Mutating a nanobody against an acyl-CoA thioesterase

The target is an acyl-CoA thioesterase from Chitinimonas.

Target sequence: MSHTLHKTVCTFHCDAYGHVNNARYLEFLDEARQSLTDLAWFGSQGIMVVVSRIDIRYVRPAKLGDTLAIETELIELGERHGVLQQLISRDGKTVAMADVTVACLSASSPRPLQLDGELRTRFEAMRKG

Starting nanobody, numbered sequentially along the chain: QVQLQESGGGLVQAGGSLRLSCAASGRTDFIDIIGWYRQAPGKERELVATINDADELKYADSVRGRFTIARDNAKNTVYLQMNSLNPEDTAVYYCNAIRIRVRTGKTTHYWGQGTQVTVSS

Predicted structure:
């Protein structure tokens, strides 16, 4: 399953020079992950999907008026974590790329949940291919 | 899950030119580096030319000034223009794509099947 979110850069994303602030890229990545995630189902299970780590590389700046494509793919699925690779591009050229580590939390558990059963199936659905 | 298909190889006289093409398909969005390697009989595969996701180019010293790498992102295709060919350029030319994990720097290589270039004297 392939997932692409399109986003237009607006004035409130930018610094005084018209360039996207680095923190805004993390918000774009978050929006893309949310569009892929069935929040209603996770909420019905009392499960919160959280980010524990983001490793991001900035390649090219984005500017006011750019149309960005944000693509998301699961690249690793462990016992208690998943890693999503996310690419932000403009006109087929890389703007930024990130590895985003996610986990699932429940109010009744002091540690991340094991990713098994239906939970694991939903994560696997985020793989490309 | 990246497939690479080379074309444009063949027989050419010394001093001649050839243009190789490499069409990429599959999950091409995450390719960090794409380019060309070559392997002459009895020798190890060697880098010829690459282009990364920041449009930075790299050439082997033996081809600098004679070969040019270019990318057409709309067609997911990379080209190698080979001019002033000499018999030492005879080799199988392989398209190569590299995906680099952001956190660790770990590389995954994808290779095409190769295309033969033969330069006669």
């Amino acid at each position: 399953m392939s997932h692409t979110l399109h986003k237009t850069v607006c004035t409130f994303h930018c610094d005084a020079y018209g360039h996207v602030n680095n923190a805004r890229y993390l918000e774009f990545l978050d929006e893309a992950r949310q569009s892929l995630t069935d929040l209603a189902w996770f909420g019905s299970q009392g499960i919160m999907v959280v980010v524990s780590r983001i490793d991001i590389r900035y390649v090219r700046p984005a500017k006011l008026g750019d149309t960005l494509a944000i693509e998301t793919e699961l690249i690793e699925l462990g016992e208690r974590h998943g890693v999503l690779q996310q690419l932000i591009s403009r006109d087929g050229k890389t703007v930024a790329m990130a590895d985003v580590t996610v986990a699932c939390l429940s109010a009744s558990s002091p540690r991340p949940l094991q990713l098994d059963g239906e939970l694991r199936t939903r994560f696997e659905a985020m793989r490309k291919g | 899950q990246v497939q690479l298909q080379e074309s444009g190889g063949g027989l050419v006289q010394a001093g001649g030119s050839l243009r190789l093409s490499c069409a990429a398909s599959g999950r091409t969005d995450f390719i960090d580096i794409i380019g060309w390697y070559r392997q002459a009989p009895g020798k190890e595969r060697e880098l010829v030319a690459t282009i990364n996701d920041a449009d930075e180019l790299k050439y082997a010293d033996s081809v600098r000034g004679r070969f040019t790498i270019a990318r057409d992102n709309a067609k997911n295709t990379v080209y190698l223009q080979m001019n002033s060919l000499n018999p030492e350029d005879t080799a199988v030319y392989y398209c190569n794509a590299i995906r680099i994990r952001v956190r660790t720097g770990k590389t995954t290589h994808y290779w095409g099947q190769g295309t033969q270039v033969t330069v006669s004297s």

All structures and effects described here come from computation, not from experiment.

Problem: What does D32→Y + R99→K do to the starting nanobody?

Solution: The pair is predicted to improve binding and becomes the reference. The starting design has no reliable pose, but this one does, with Y32 in CDR1 resting against target R57. Aromatic rings often pair well with arginine, and K99 in CDR3 makes no lasting contact, though neither mutation is tested alone.

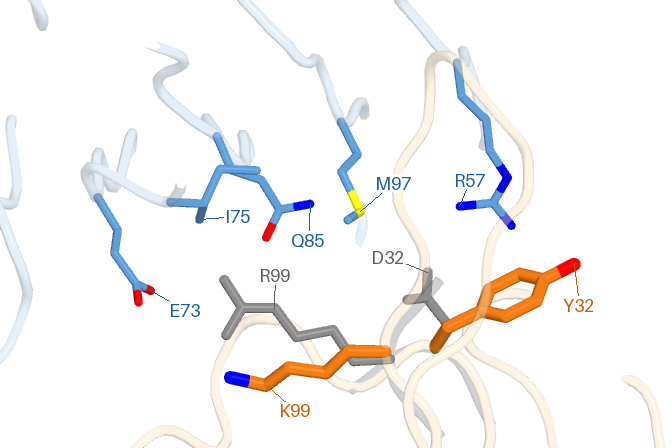
D32→Y + R99→K near target R57, E73 and Q85, with old side chains in gray, new ones in orange and target residues in blue. Dashes in these pictures mark polar contacts in a single prediction; only those that persist from model to model count as bonds in the text.

Problem: How does D53→N + I100→D compare with the new reference?

Solution: It is predicted to bind worse. In CDR2, neutral N53 gives up the salt bridge to target R57. D100 in CDR3 forms its own bridge to that arginine but loses a backbone hydrogen bond to target Q85, and the binder's Y32 comes off R57. The new bridge apparently does not repay these losses.

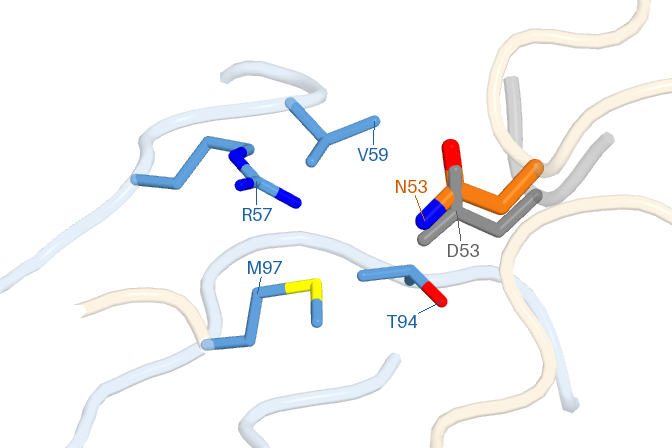
D53→N with target R57, V59 and T94.

Problem: What happens with V102→I, in CDR3?

Solution: Predicted binding is about the same, so the reference stays. Valine lies against the target strands at D55, I56 and M97 through D99, with a backbone hydrogen bond to D99. Isoleucine keeps nearly all of this, trading I56 for R57.

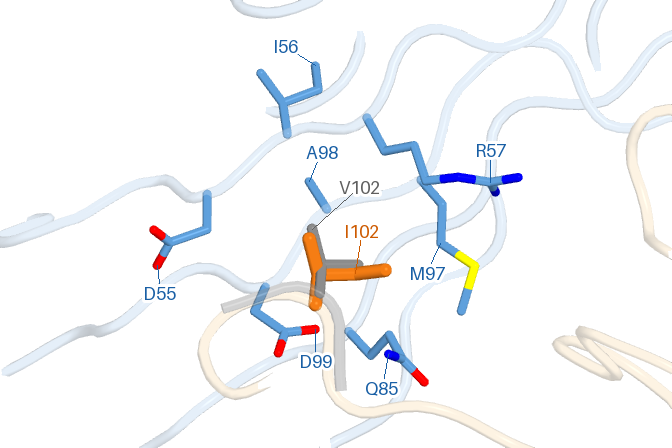
V102→I among target D55, I56, R57 and M97.

Problem: What about V102→A + R103→T?

Solution: This round is computed to be strongly unfavorable, and no reliable pose remains. Alanine offers less packing surface than valine, while threonine cannot reach as far as R103, which lies along target R53 and D55. Either change could loosen this stretch of CDR3, where both residues make backbone hydrogen bonds to target D99.

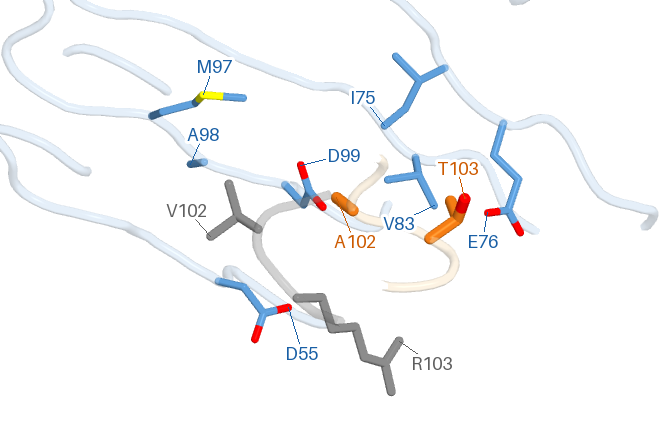
V102→A + R103→T laid onto the reference pose, near target D55, M97 and D99.

Problem: How does the nanobody fare with Y32→E + V102→D?

Solution: It is predicted to bind far worse, with no trustworthy pose. The ring that meets target R57 is gone, and position 102 would now put a negative charge near target D55 and D99. Repulsion is plausible, but the two effects cannot be separated.

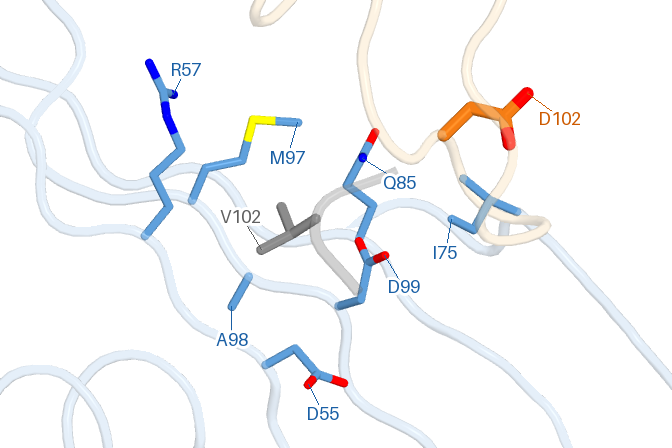
V102→D laid onto the reference pose, near target D55, R57 and D99.

Problem: What is the effect of V102→T alone?

Solution: The computed effect is roughly neutral, and valine stays. Threonine keeps the backbone bond to target D99 and the packing on D55 and I56, but no longer packs on M97 through D99. The binder's I100 also loses its bond to target Q85. Valine, isoleucine and threonine all branch at the beta carbon and suit extended backbones, so shape may matter more here than hydrophobicity.

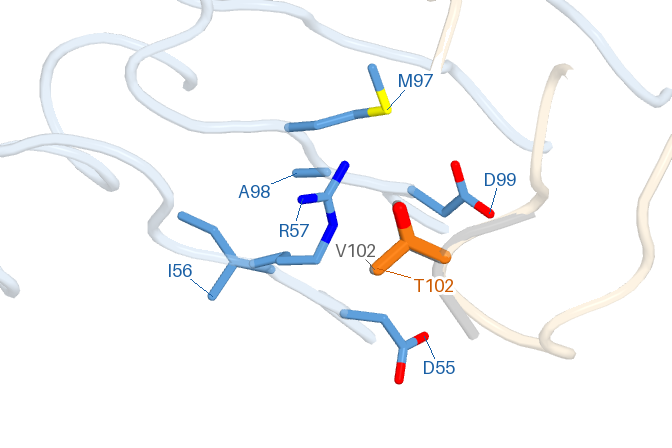
V102→T with target D55, I56 and D99.

Problem: Where does A54→G + R103→F lead?

Solution: It is predicted to impair binding severely, leaving the pose uncertain. A54 in CDR2 only grazes target V59 and R60, though glycine could make its loop floppier. Phenylalanine removes a positive charge from beside target D55 and D99. Both pairs that replace R103 lose the pose, which suggests a role for it without proving one.

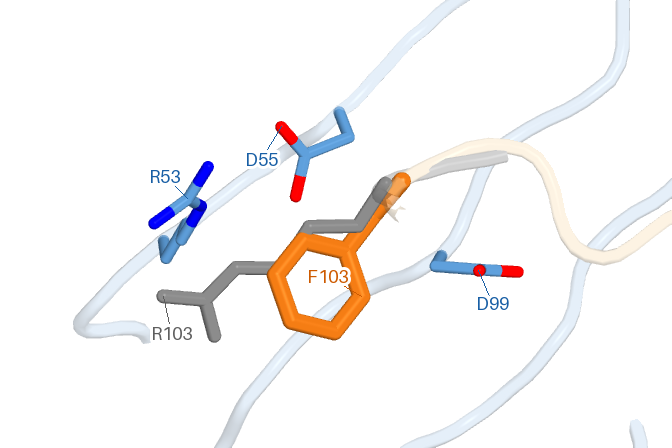
R103→F beside target R53, D55 and D99.

Problem: What follows from F30→W + D53→Q?

Solution: The pair is computed to be unfavorable. In CDR1, W30 retains much of the phenylalanine's packing around target Q85 and L87 and hydrogen-bonds to E73. Q53 gains a hydrogen bond to target T94 but lacks the R57 salt bridge. Contacts made by the binder's Y32, I100 and V102 also slip, hinting at a poorer overall fit.

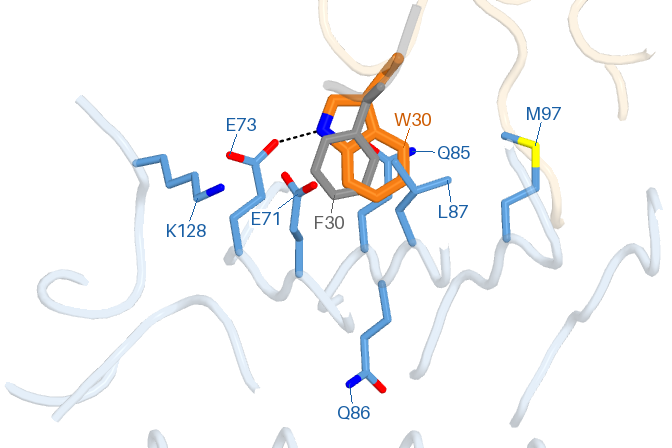
F30→W near target E73, Q85, L87 and M97.

Problem: What does D29→S do in CDR1?

Solution: It is predicted to bind far better and becomes the reference. The aspartate forms a salt bridge with target K128 but also presses against the negative E71. Serine gives up the bridge and hydrogen-bonds to E71 instead. Turning that repulsion into a hydrogen bond is probably worth more than the lost ion pair.

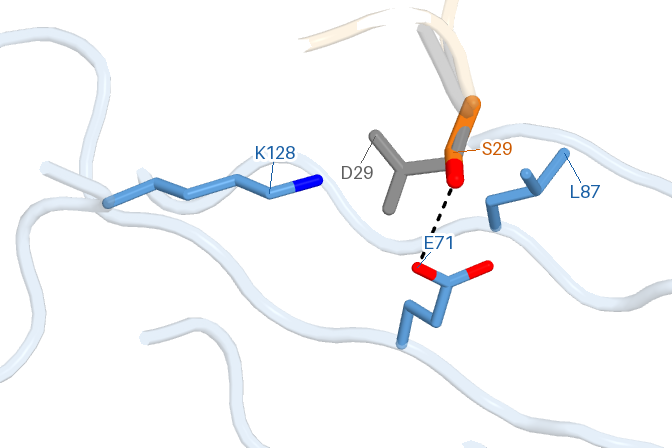
D29→S with target E71, L87 and K128.

Problem: How does S29→D + I100→L compare?

Solution: It is computed to be strongly unfavorable. Aspartate regains target K128 but sits close to both E71 and E73. L100 keeps the backbone bond to target Q85, although the binder's V102 loses some packing. Given the previous round, the returning charge is the likely main cause.

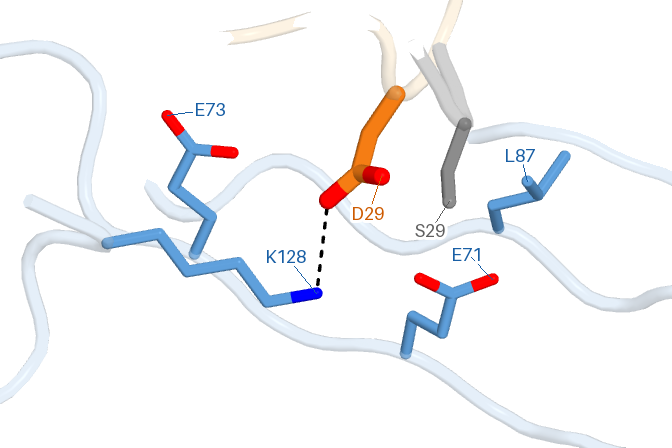
S29→D near target E71, E73 and K128.

Problem: What comes of S29→F + D55→K?

Solution: This variant is predicted to bind much worse and has no dependable pose. Phenylalanine cannot supply serine's hydrogen bond to target E71. In CDR2, the binder's D55 normally forms a salt bridge with target R60, so lysine would swap attraction for repulsion. Either could be responsible.

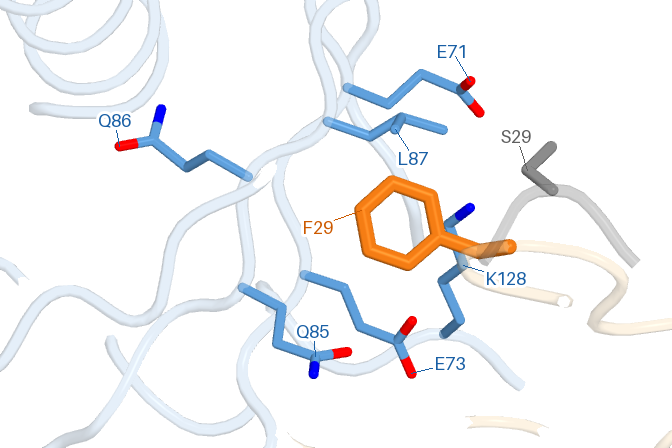
S29→F near target E71, L87 and K128.

Problem: How do the CDR2 mutations D53→T + A54→I perform?

Solution: They are predicted to impair binding sharply. T53 still touches target T94 but loses the R57 salt bridge and the backbone bond to R60. I54, like alanine, hardly reaches the target. The binder's D55 also loses its bridge to R60, so the loop seems to let go of both target arginines.

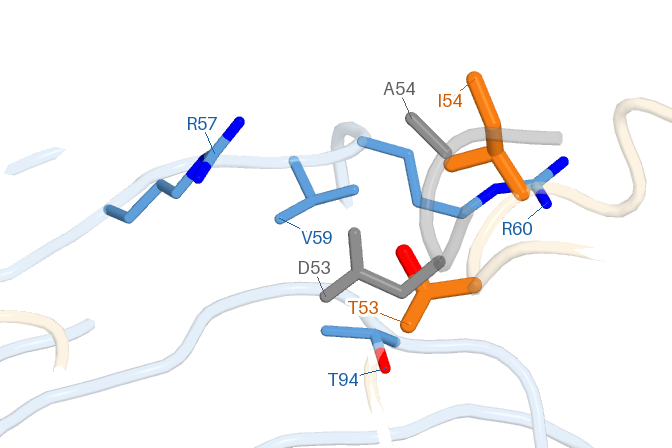
D53→T + A54→I with target R57, V59, R60 and T94.

Problem: What is the result of R27→N + K99→R?

Solution: The pair is computed to be favorable and becomes the reference. In CDR1, N27 replaces a salt bridge to target E73 with a hydrogen bond and still rests on K128, though it loses a bond to that residue's backbone. The restored R99 takes up the E73 bridge and hydrogen-bonds to target Q85, where lysine had no steady partner. The mutations may cooperate by handing E73 from one loop to another.

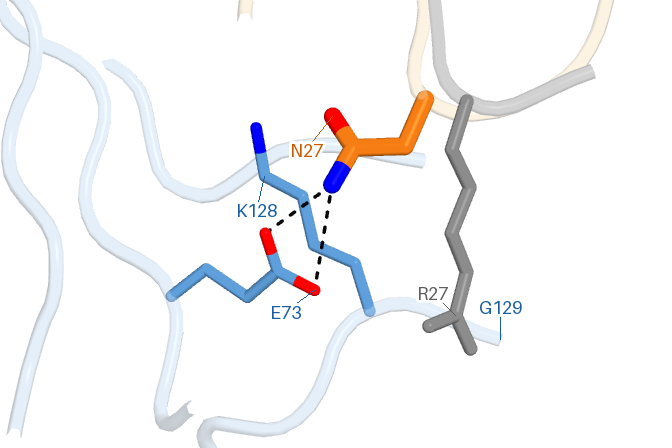
R27→N with target E73 and K128.

Problem: What happens with N27→E + F30→Y?

Solution: Together they are predicted to bind far worse. E27 places a negative charge beside target E73, where asparagine made a hydrogen bond. Y30 bonds to the target backbone at E71 and Q85 but stops packing on E71, E73 and Q86. Charge repulsion and a shifted ring may both contribute.

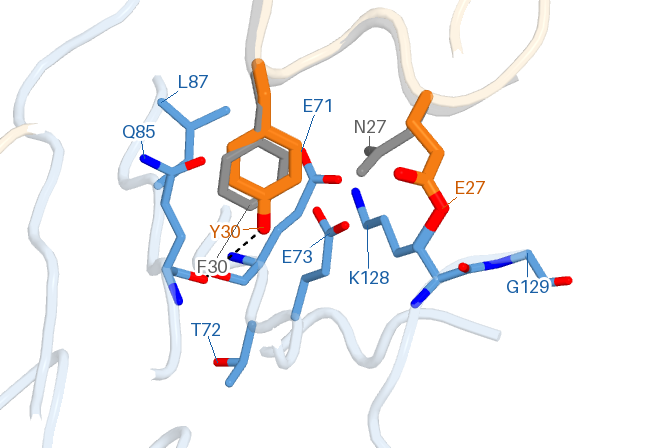
N27→E + F30→Y near target E71, E73, Q85 and K128.

Problem: And S29→Y + Y32→L?

Solution: This round is computed to be very unfavorable, with no credible pose. A bulky ring replaces the small serine at target E71, while leucine removes the aromatic face from target R57. Both pairs with an aromatic residue at position 29 lose the pose, perhaps because space there is limited.

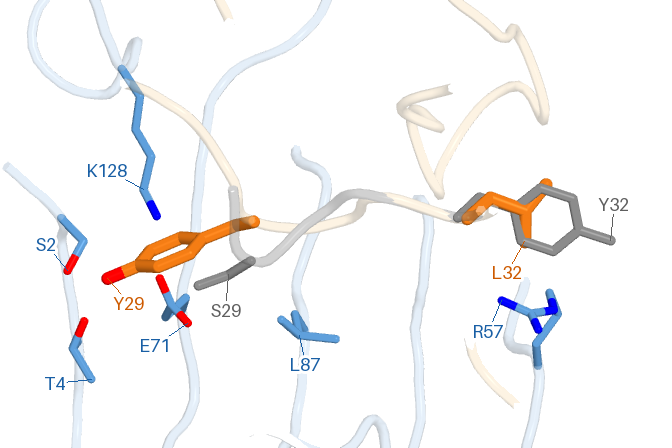
S29→Y + Y32→L laid onto the reference pose, near target R57, E71 and K128.

Problem: How does V102→I behave in the current reference?

Solution: Predicted binding is again essentially unchanged, and valine is kept. Isoleucine preserves the backbone bond to target D99 and most of the packing, losing only R57. Its extra carbon seems to be tolerated without being useful.

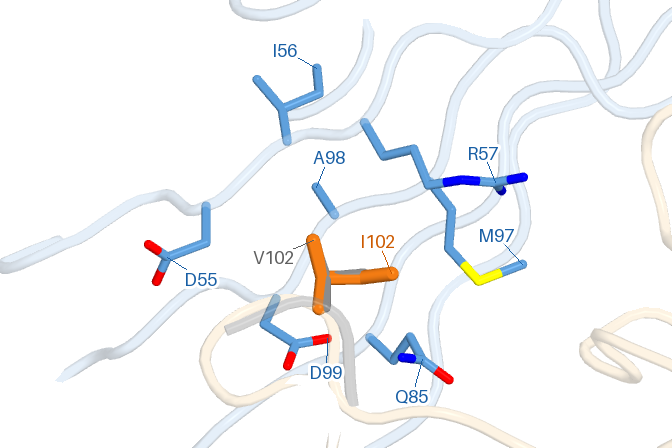
V102→I with target D55, I56, M97 and D99.

Problem: What does F30→R do on its own?

Solution: It is predicted to impair binding. Arginine gains a salt bridge to target E73, but approaches the positive K128 and gives up packing on E71, Q86 and L87. The ring's broad contact appears more valuable than another partner for E73.

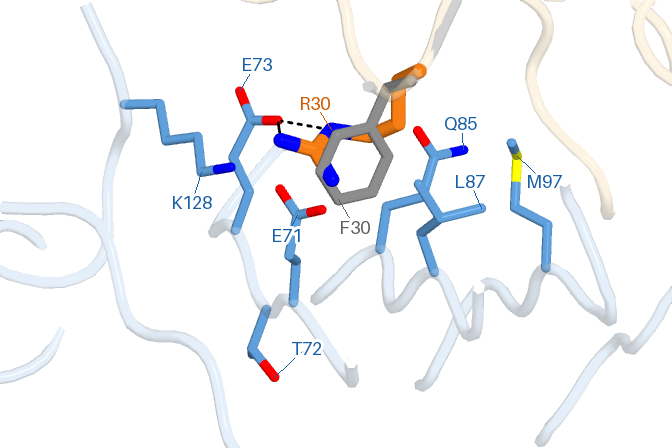
F30→R near target E71, E73, L87 and K128.

The best design is the reference from round 13, which is predicted to bind far better than the start. It carries R27→N + D29→S + D32→Y, with position 99 back to arginine.

Final sequence: QVQLQESGGGLVQAGGSLRLSCAASGNTSFIYIIGWYRQAPGKERELVATINDADELKYADSVRGRFTIARDNAKNTVYLQMNSLNPEDTAVYYCNAIRIRVRTGKTTHYWGQGTQVTVSS

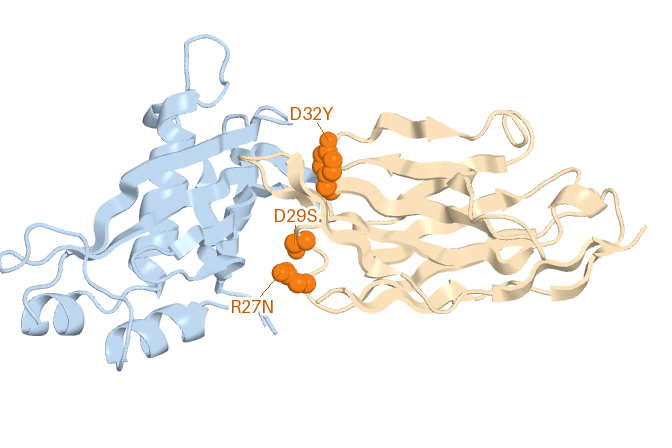
The final complex, with the target in pale blue, the nanobody in pale orange and side chains that differ from the start as orange spheres.

The predictions favor a binder that matches the target's charged patches. In CDR1, they favor neutral hydrogen-bonding residues facing target E71 and E73, with serine at 29 the clearest gain and asparagine at 27. Phenylalanine at 30 covers target Q85 through L87, and tyrosine at 32 meets target R57. In CDR2, aspartates at 53 and 55 pair with target R57 and R60.

In CDR3, the favored design uses R99 to reach target E73 and Q85, the unmutated R101 to bridge target E76 and D99, a beta-branched residue at 102, and arginine at 103. The predictions argue against acids at 27, 29 or 102, large rings at 29, and replacing F30, Y32, R103 or the CDR2 aspartates, although most of these warnings rest on paired mutations.